Client: Which surface of the target does this binder cover?

Consultant: It lies along an exposed strand near the N-terminus of a YebG family protein from Gammaproteobacteria, reaching the following loop and part of a helix. All structures and outcomes here are computed predictions, and none comes from a binding experiment.

Client: The target sequence is: MAVEVLYRSSRDPERLFMDKAEADRYDKMLELAESLAEVLQKAVPDLTDKQAEDVGIYMARHRDLFAKAFKSQPDVLAELNGKESA

The starting minibinder, 92 residues long, is: SNELDRFIEEAFRLYMRIFPGADPEEVRRLNEENRDVYEEMLRLLQELDEGRISEDELLRRLEELAERYGVKLIVVPDVSKDGPGIQILIVQ

Structure prediction before any mutation:
Amino acid sequence: MAVEVLYRSSRDPERLFMDKAEADRYDKMLELAESLAEVLQKAVPDLTDKQAEDVGIYMARHRDLFAKAFKSQPDVLAELNGKESA
Amino acid sequence: SNELDRFIEEAFRLYMRIFPGADPEEVRRLNEENRDVYEEMLRLLQELDEGRISEDELLRRLEELAERYGVKLIVVPDVSKDGPGIQILIVQ
Repeated sequence: MAVEVLYRSSRDPERLFMDKAEADRYDKMLELAESLAEVLQKAVPDLTDKQAEDVGIYMARHRDLFAKAFKSQPDVLAELNGKESA
Repeated sequence: SNELDRFIEEAFRLYMRIFPGADPEEVRRLNEENRDVYEEMLRLLQELDEGRISEDELLRRLEELAERYGVKLIVVPDVSKDGPGIQILIVQ
């Protein structure tokens, strides 16, 4: 096999993936994080670009949990309070 | 300066990202020795962009090209239109 394929994130081209679906999920996470950062900075103008970005990425990484909380189960966010960062 | 030079330079940059321990002078020499291969690959990508071949046909043509020249290729598509497009590099 003389040709191999690696998929890169369009929003972060330094990230390469063997699996296209994984690259796509990562890109969609970054797209959401960007939208969140923009909205949060409008709501809290004193947020720095870095703070807005960090919060946007954090929420986007946990988007399934946040979606559940927003829809009907706010208590599920407590799971995040018990986890170590990293 | 020209489109082929830009294509080869991007292949070099991506090679060094994938293989950071590689000797840059050897990688540049590899790419220069295979300039004709890069030119054919660029033509195939232009045919893809113009809709004259499909992605499946592109990959088939690249396998034939790699076998003909005795090289190995890494094809690096991005997952959306917002990215830099498809890049291809020769790895040996």

Taking that as the baseline, what does mutating binder Arg17 to Ile do?

Consultant: The modelled interface improves, and this design becomes the baseline. Position 17, in the binder's first helix, rests against target Glu14 with either side chain. Elsewhere, binder Glu10 gains a salt bridge to target Arg8, while binder Ile18 and Val79 pick up target Leu6 and Tyr7, respectively. The arginine makes no salt bridge to Glu14, so a nonpolar group may suit this contact better.

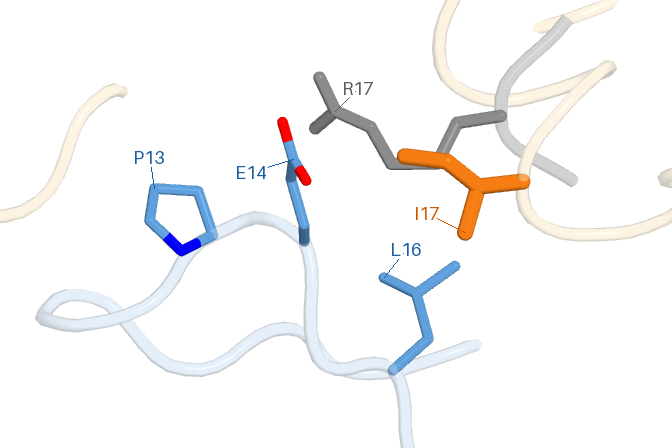
Binder Arg17 to Ile beside target Pro13, Glu14 and Leu16, with the old side chain gray, the new one orange and target residues blue. The close-ups each come from a single predicted structure, whose polar contacts are dashed; the text follows the consensus of the predictions, so the two can differ.

Client: What about binder Ile17 to Met?

Consultant: The modelled interface holds steady, so Ile17 stays. The longer methionine reaches target Leu16 as well as Glu14. However, binder Val79 loses target Tyr7, and binder Arg13 comes near the likewise positive target Arg8, which may offset the gain.

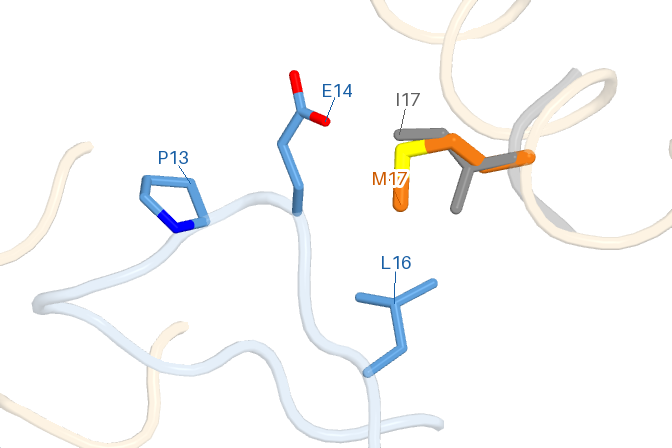
Binder Ile17 to Met near target Pro13, Glu14 and Leu16.

Client: And binder Glu63 to Gln with Leu73 to Phe?

Consultant: The pair is predicted to destabilize the complex greatly and is dropped. In the binder's third helix, Glu63 hydrogen-bonds to the backbone of target Val3, whereas glutamine only lies against Ala2 and Val3. In the binder's first strand, Phe73 keeps leucine's backbone bonds to target Ala2 and Glu4 and its contact with Val3. Binder Gly85 also loses a hydrogen bond to target Arg8. Glutamine's weaker hydrogen-bond acceptor or phenylalanine's bulk could be responsible, but this design cannot separate them.

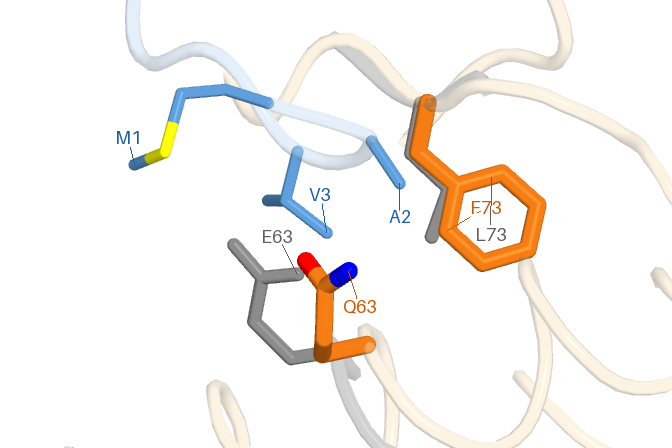
Binder Glu63 to Gln and Leu73 to Phe with target Met1, Ala2 and Val3.

Client: How do binder Ile74 to Val and Pro77 to Trp fare?

Consultant: Together they improve the modelled interface, and both enter the baseline. In the first strand, Val74 still touches target Leu6, and Trp77 keeps proline's contacts with target Val5 and Tyr7 and its backbone bond to Arg8. Trp77 adds a backbone bond to Leu6, although binder Gly85 loses its bond to Arg8. Proline has no amide hydrogen to donate, so replacing it plausibly completes the strand pairing, but neither mutation is tested alone.

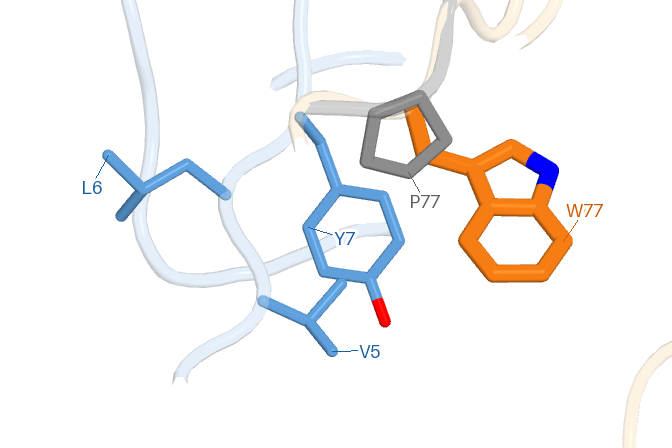
Binder Pro77 to Trp alongside target Val5, Leu6 and Tyr7.

Client: What happens with binder Asp78 to Tyr and Val79 to Tyr?

Consultant: The modelled interface deteriorates sharply, and the baseline stands. At the end of the first strand, Asp78 forms a salt bridge with target Arg8 and bonds to the backbone of Ser10, while Tyr78 merely leans on Arg8. In the following loop, Val79 nestles against target Tyr7, Ala23 and Asp27 and pairs with the Arg8 backbone, but Tyr79 meets only Lys20. Binder Ser80 also loses its bonds to target Ser10 and Asp27. The rings probably cannot fit this closely bonded corner.

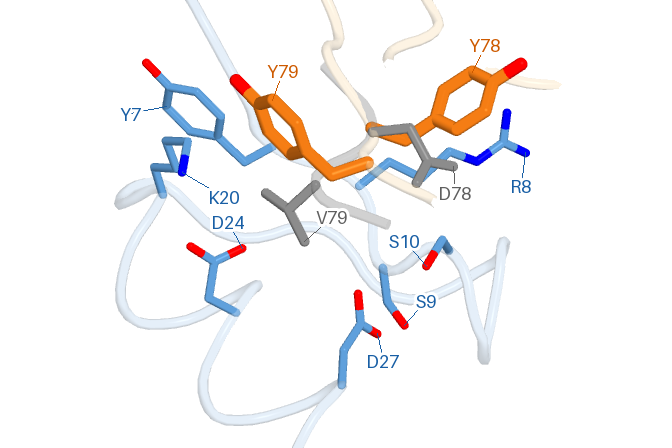
Binder Asp78 to Tyr and Val79 to Tyr amid target Tyr7, Arg8, Ser10, Lys20 and Asp27.

Client: How does binder Ile17 to Val compare?

Consultant: Predicted stability is about the same, and the baseline keeps isoleucine. Valine preserves the contact with target Glu14, suggesting that isoleucine's extra carbon contributes little.

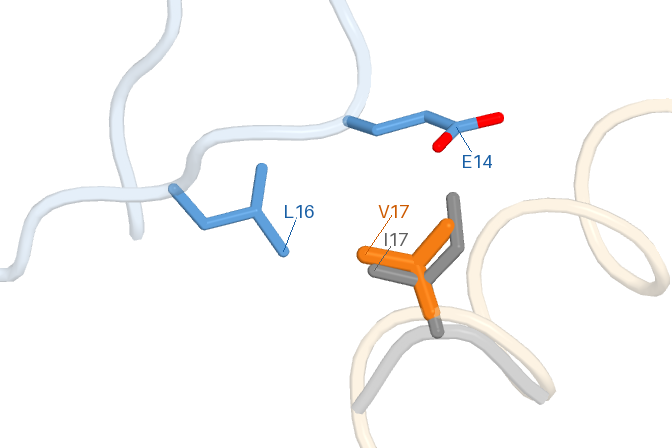
Binder Ile17 to Val next to target Glu14 and Leu16.

Client: And binder Val79 to Trp?

Consultant: It is predicted to destabilize the complex severely, so valine stays. Tryptophan touches target Ala23 and Asp24 but gives up Tyr7, Asp27 and the backbone bond to Arg8. Neighbouring binder Asp78 loses its salt bridge and its hold on target Ser10. This single mutation isolates position 79, where a large ring seems to push the loop out of place.

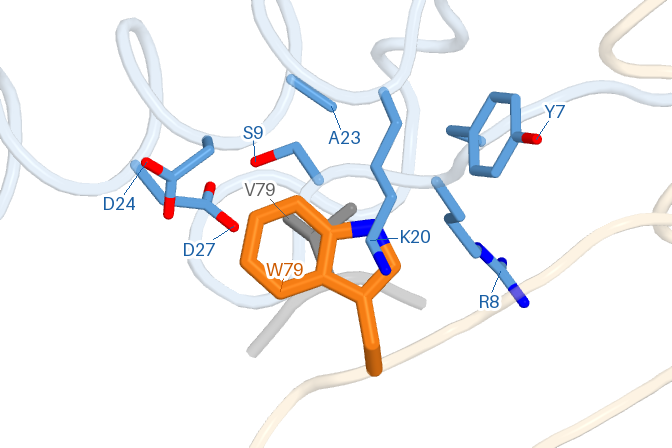
Binder Val79 to Trp among target Tyr7, Arg8, Ala23, Asp24 and Asp27.

Client: What does binder Trp77 to Ile do?

Consultant: Isoleucine is predicted to stabilize the complex and joins the baseline. It retains the contacts with target Val5 and Tyr7 and the backbone bonds to Leu6 and Arg8, and binder Leu59, in the third helix, now reaches Val5. Side chains branched at the beta carbon favor strands, and this smaller one may also let the helix approach.

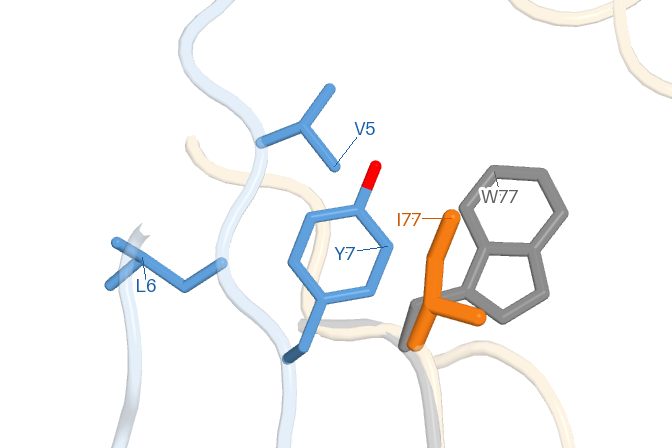
Binder Trp77 to Ile beside target Val5, Leu6 and Tyr7.

Client: What about binder Ile18 to Leu?

Consultant: The modelled interface is essentially unchanged, and Ile18 remains. Both isomers reach target Leu16 from the first helix, so branching appears unimportant here.

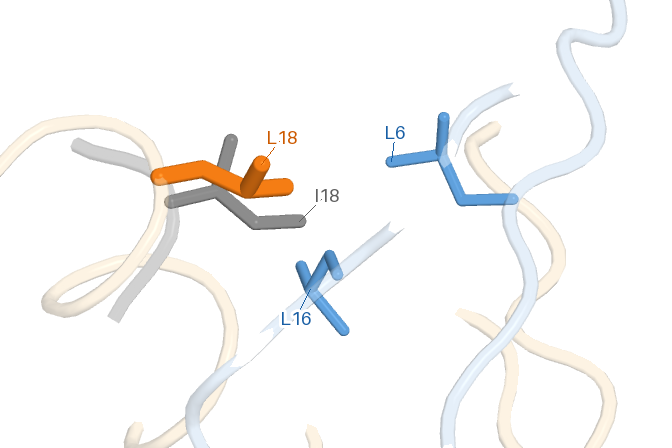
Binder Ile18 to Leu near target Leu6 and Leu16.

Client: And binder Val71 to Lys with Ile88 to Val?

Consultant: Predicted stability hardly moves, so neither is kept. Loop position 71 only grazes target Ala2 either way, and position 88, in the second strand, has no lasting contact with the target. Binder Ile18 gains target Leu6 and binder Val75 gains target Val3, without evident benefit.

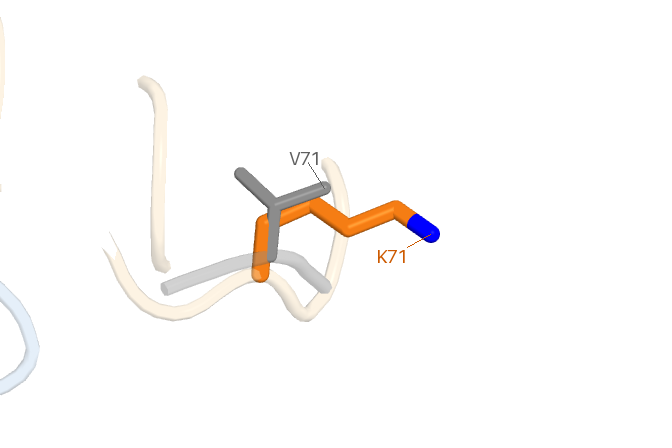
Binder Val71 to Lys, with no target residue near enough to draw.

Client: Suppose binder Ile18 to Leu comes with Lys72 to Arg?

Consultant: The modelled interface stays level, and the baseline is retained. Leu18 meets target Leu16 as isoleucine does. At the start of the first strand, Lys72 brushes target Ala2, and arginine, with the same charge, adds only a faint touch on Met1.

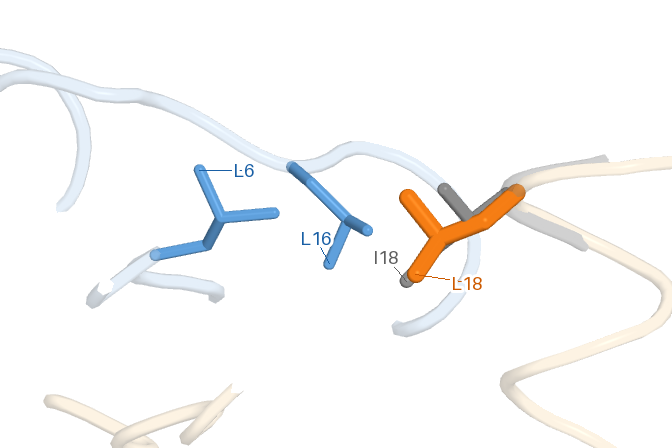
Binder Ile18 to Leu with target Leu6 and Leu16.

Client: How about binder Leu62 to Ile with Lys72 to Arg?

Consultant: This design is predicted neither to stabilize nor to destabilize the complex, and is set aside. In the third helix, Ile62 firms up leucine's marginal contact with target Val3, while Arg72 skims target Met1 and Ala2. Binder Leu59 loses target Val5, though, and binder Glu63 loses its bonds to the Ala2 and Val3 backbone. Losing those bonds is apparently tolerable, which cautions against blaming Gln63 alone for the earlier deterioration.

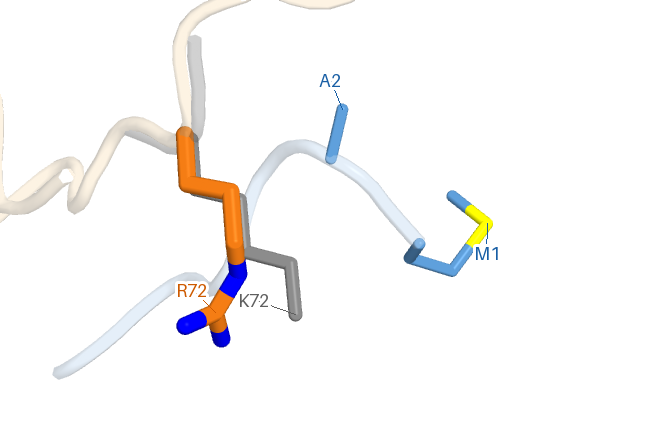
Binder Lys72 to Arg beside target Met1 and Ala2.

Client: And binder Leu14 to Ile with Lys72 to Arg?

Consultant: There is no clear change in predicted stability, and neither is adopted. Here Arg72 trades lysine's light touch on target Ala2 for a salt bridge with Glu4. In the first helix, Ile14 grazes target Leu16 as well as Arg8, and binder Ile17 gains Leu16. The contacts do not explain why these additions bring no advantage.

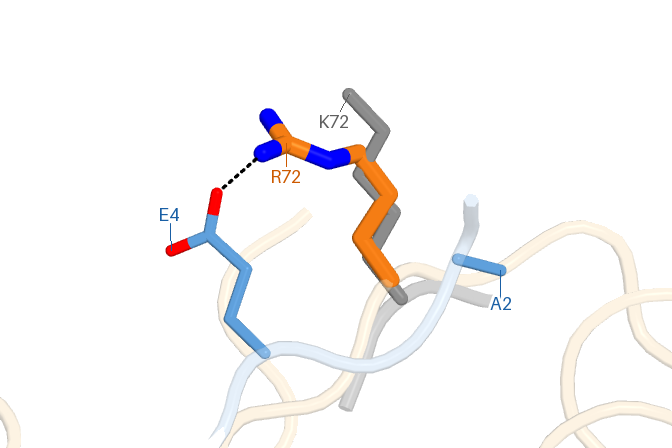
Binder Lys72 to Arg near target Ala2 and Glu4.

Client: What follows from binder Ile77 to Gln and Ser80 to Arg?

Consultant: The modelled interface deteriorates, so both are discarded. Gln77 keeps the backbone pairing and target Tyr7, but it and binder Leu59 lose target Val5. In the loop, Arg80 keeps a bond to target Ser10 but lacks serine's bonds to the Ser10 backbone and Asp27. It lies against Asp27 and the positive target Arg11 instead. Lost nonpolar cover and charge repulsion could each contribute.

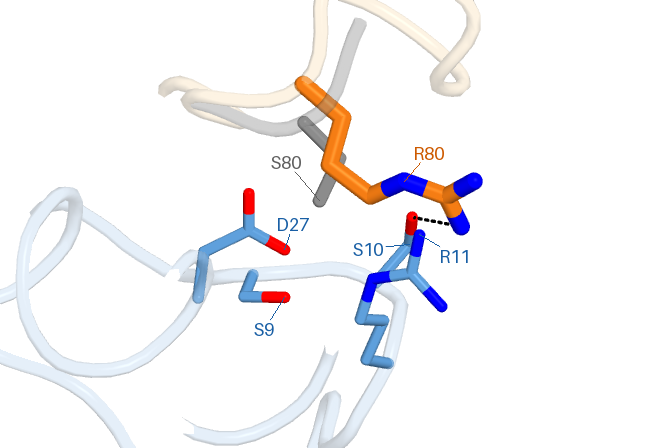
Binder Ser80 to Arg among target Ser9, Ser10, Arg11 and Asp27.

Client: What does binder Val71 to Lys do alone?

Consultant: It leaves the modelled interface much as it is, and Val71 stays. Either residue scarcely reaches target Ala2, so the added charge presumably finds no partner.

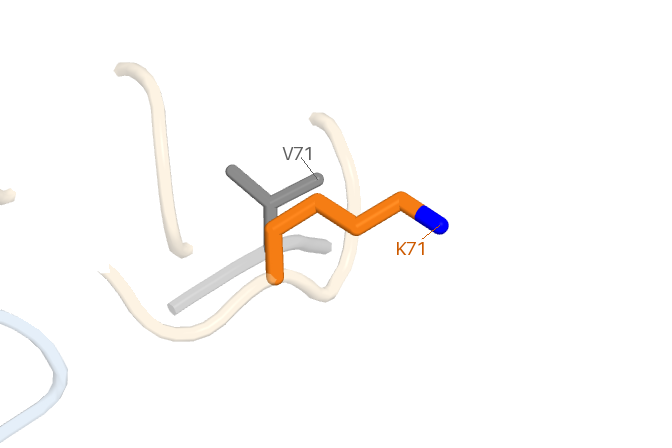
Binder Val71 to Lys, with no target residue within drawing range.

Client: And binder Leu14 to Ile alone?

Consultant: The prediction is comparable to the baseline, which keeps leucine. Ile14 again adds a glancing contact with target Leu16 to the one with Arg8, and binder Ile17 gains Leu16. Binder Asp78 loses its salt bridge to Arg8, perhaps cancelling any benefit.

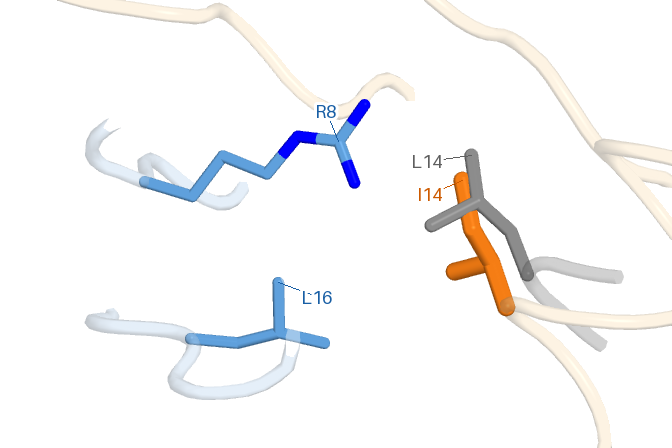
Binder Leu14 to Ile beside target Arg8 and Leu16.

Client: What about binder Pro84 to Ser?

Consultant: The modelled interface neither improves nor deteriorates, so Pro84 remains. This loop proline lightly touches target Arg8 and Ser10, whereas serine makes no consistent contact. Binder Asp78 again loses its salt bridge, suggesting that the bridge alone is not decisive.

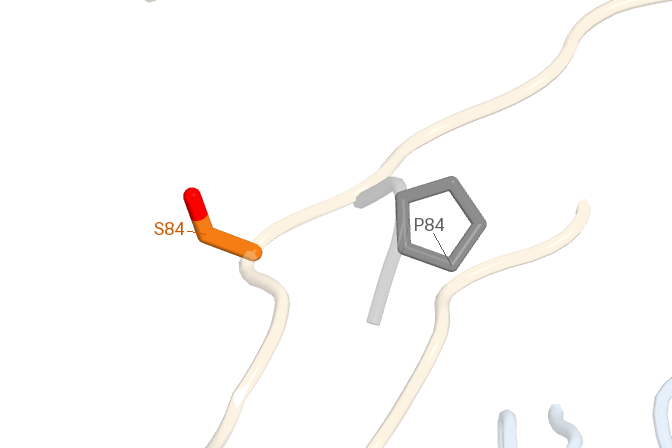
Binder Pro84 to Ser, with the old binder overlaid on the new pose and no target residue close enough to draw.

Client: Which design is best overall?

Consultant: It is the one carrying Arg17 to Ile, Ile74 to Val and Pro77 to Ile, the last by way of tryptophan. Its modelled interface is far better than the starting one and is predicted with confidence.

Its sequence is: SNELDRFIEEAFRLYMIIFPGADPEEVRRLNEENRDVYEEMLRLLQELDEGRISEDELLRRLEELAERYGVKLVVVIDVSKDGPGIQILIVQ

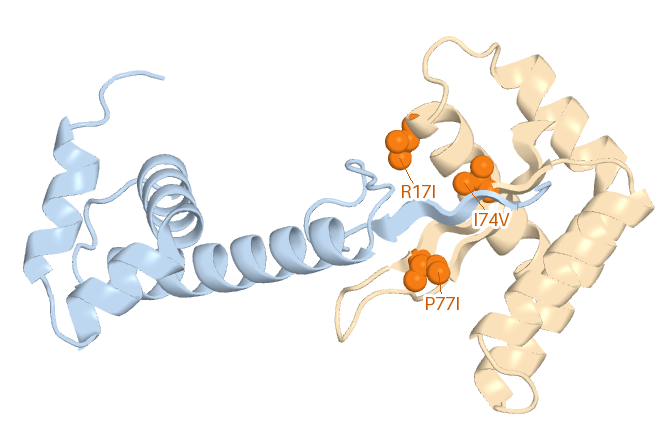
The whole final complex, with the target pale blue, the binder pale orange and side chains that differ from the start as orange spheres.

Client: What does this target want from a binder?

Consultant: The predictions favor an unbroken backbone pairing, through binder positions 73, 75, 77 and 79, with target Ala2, Glu4, Leu6 and Arg8. Position 77 does best with isoleucine, which offers an amide hydrogen and nonpolar cover for target Val5 and Tyr7. Beyond it, compact binder residues are preferred: Asp78 toward target Arg8 and Ser10, Val79 against the target helix, and Ser80 bonding to Ser10 and Asp27.

On the flanks, they favor nonpolar side chains at binder positions 17 and 18, facing target Glu14 and Leu16, and keeping binder Glu63 and Leu73 around target Val3. Conservative or peripheral swaps offer little. The predictions argue most clearly against a large aromatic at 79 and, on evidence from paired mutations only, against proline or glutamine at 77, tyrosine at 78 and arginine at 80.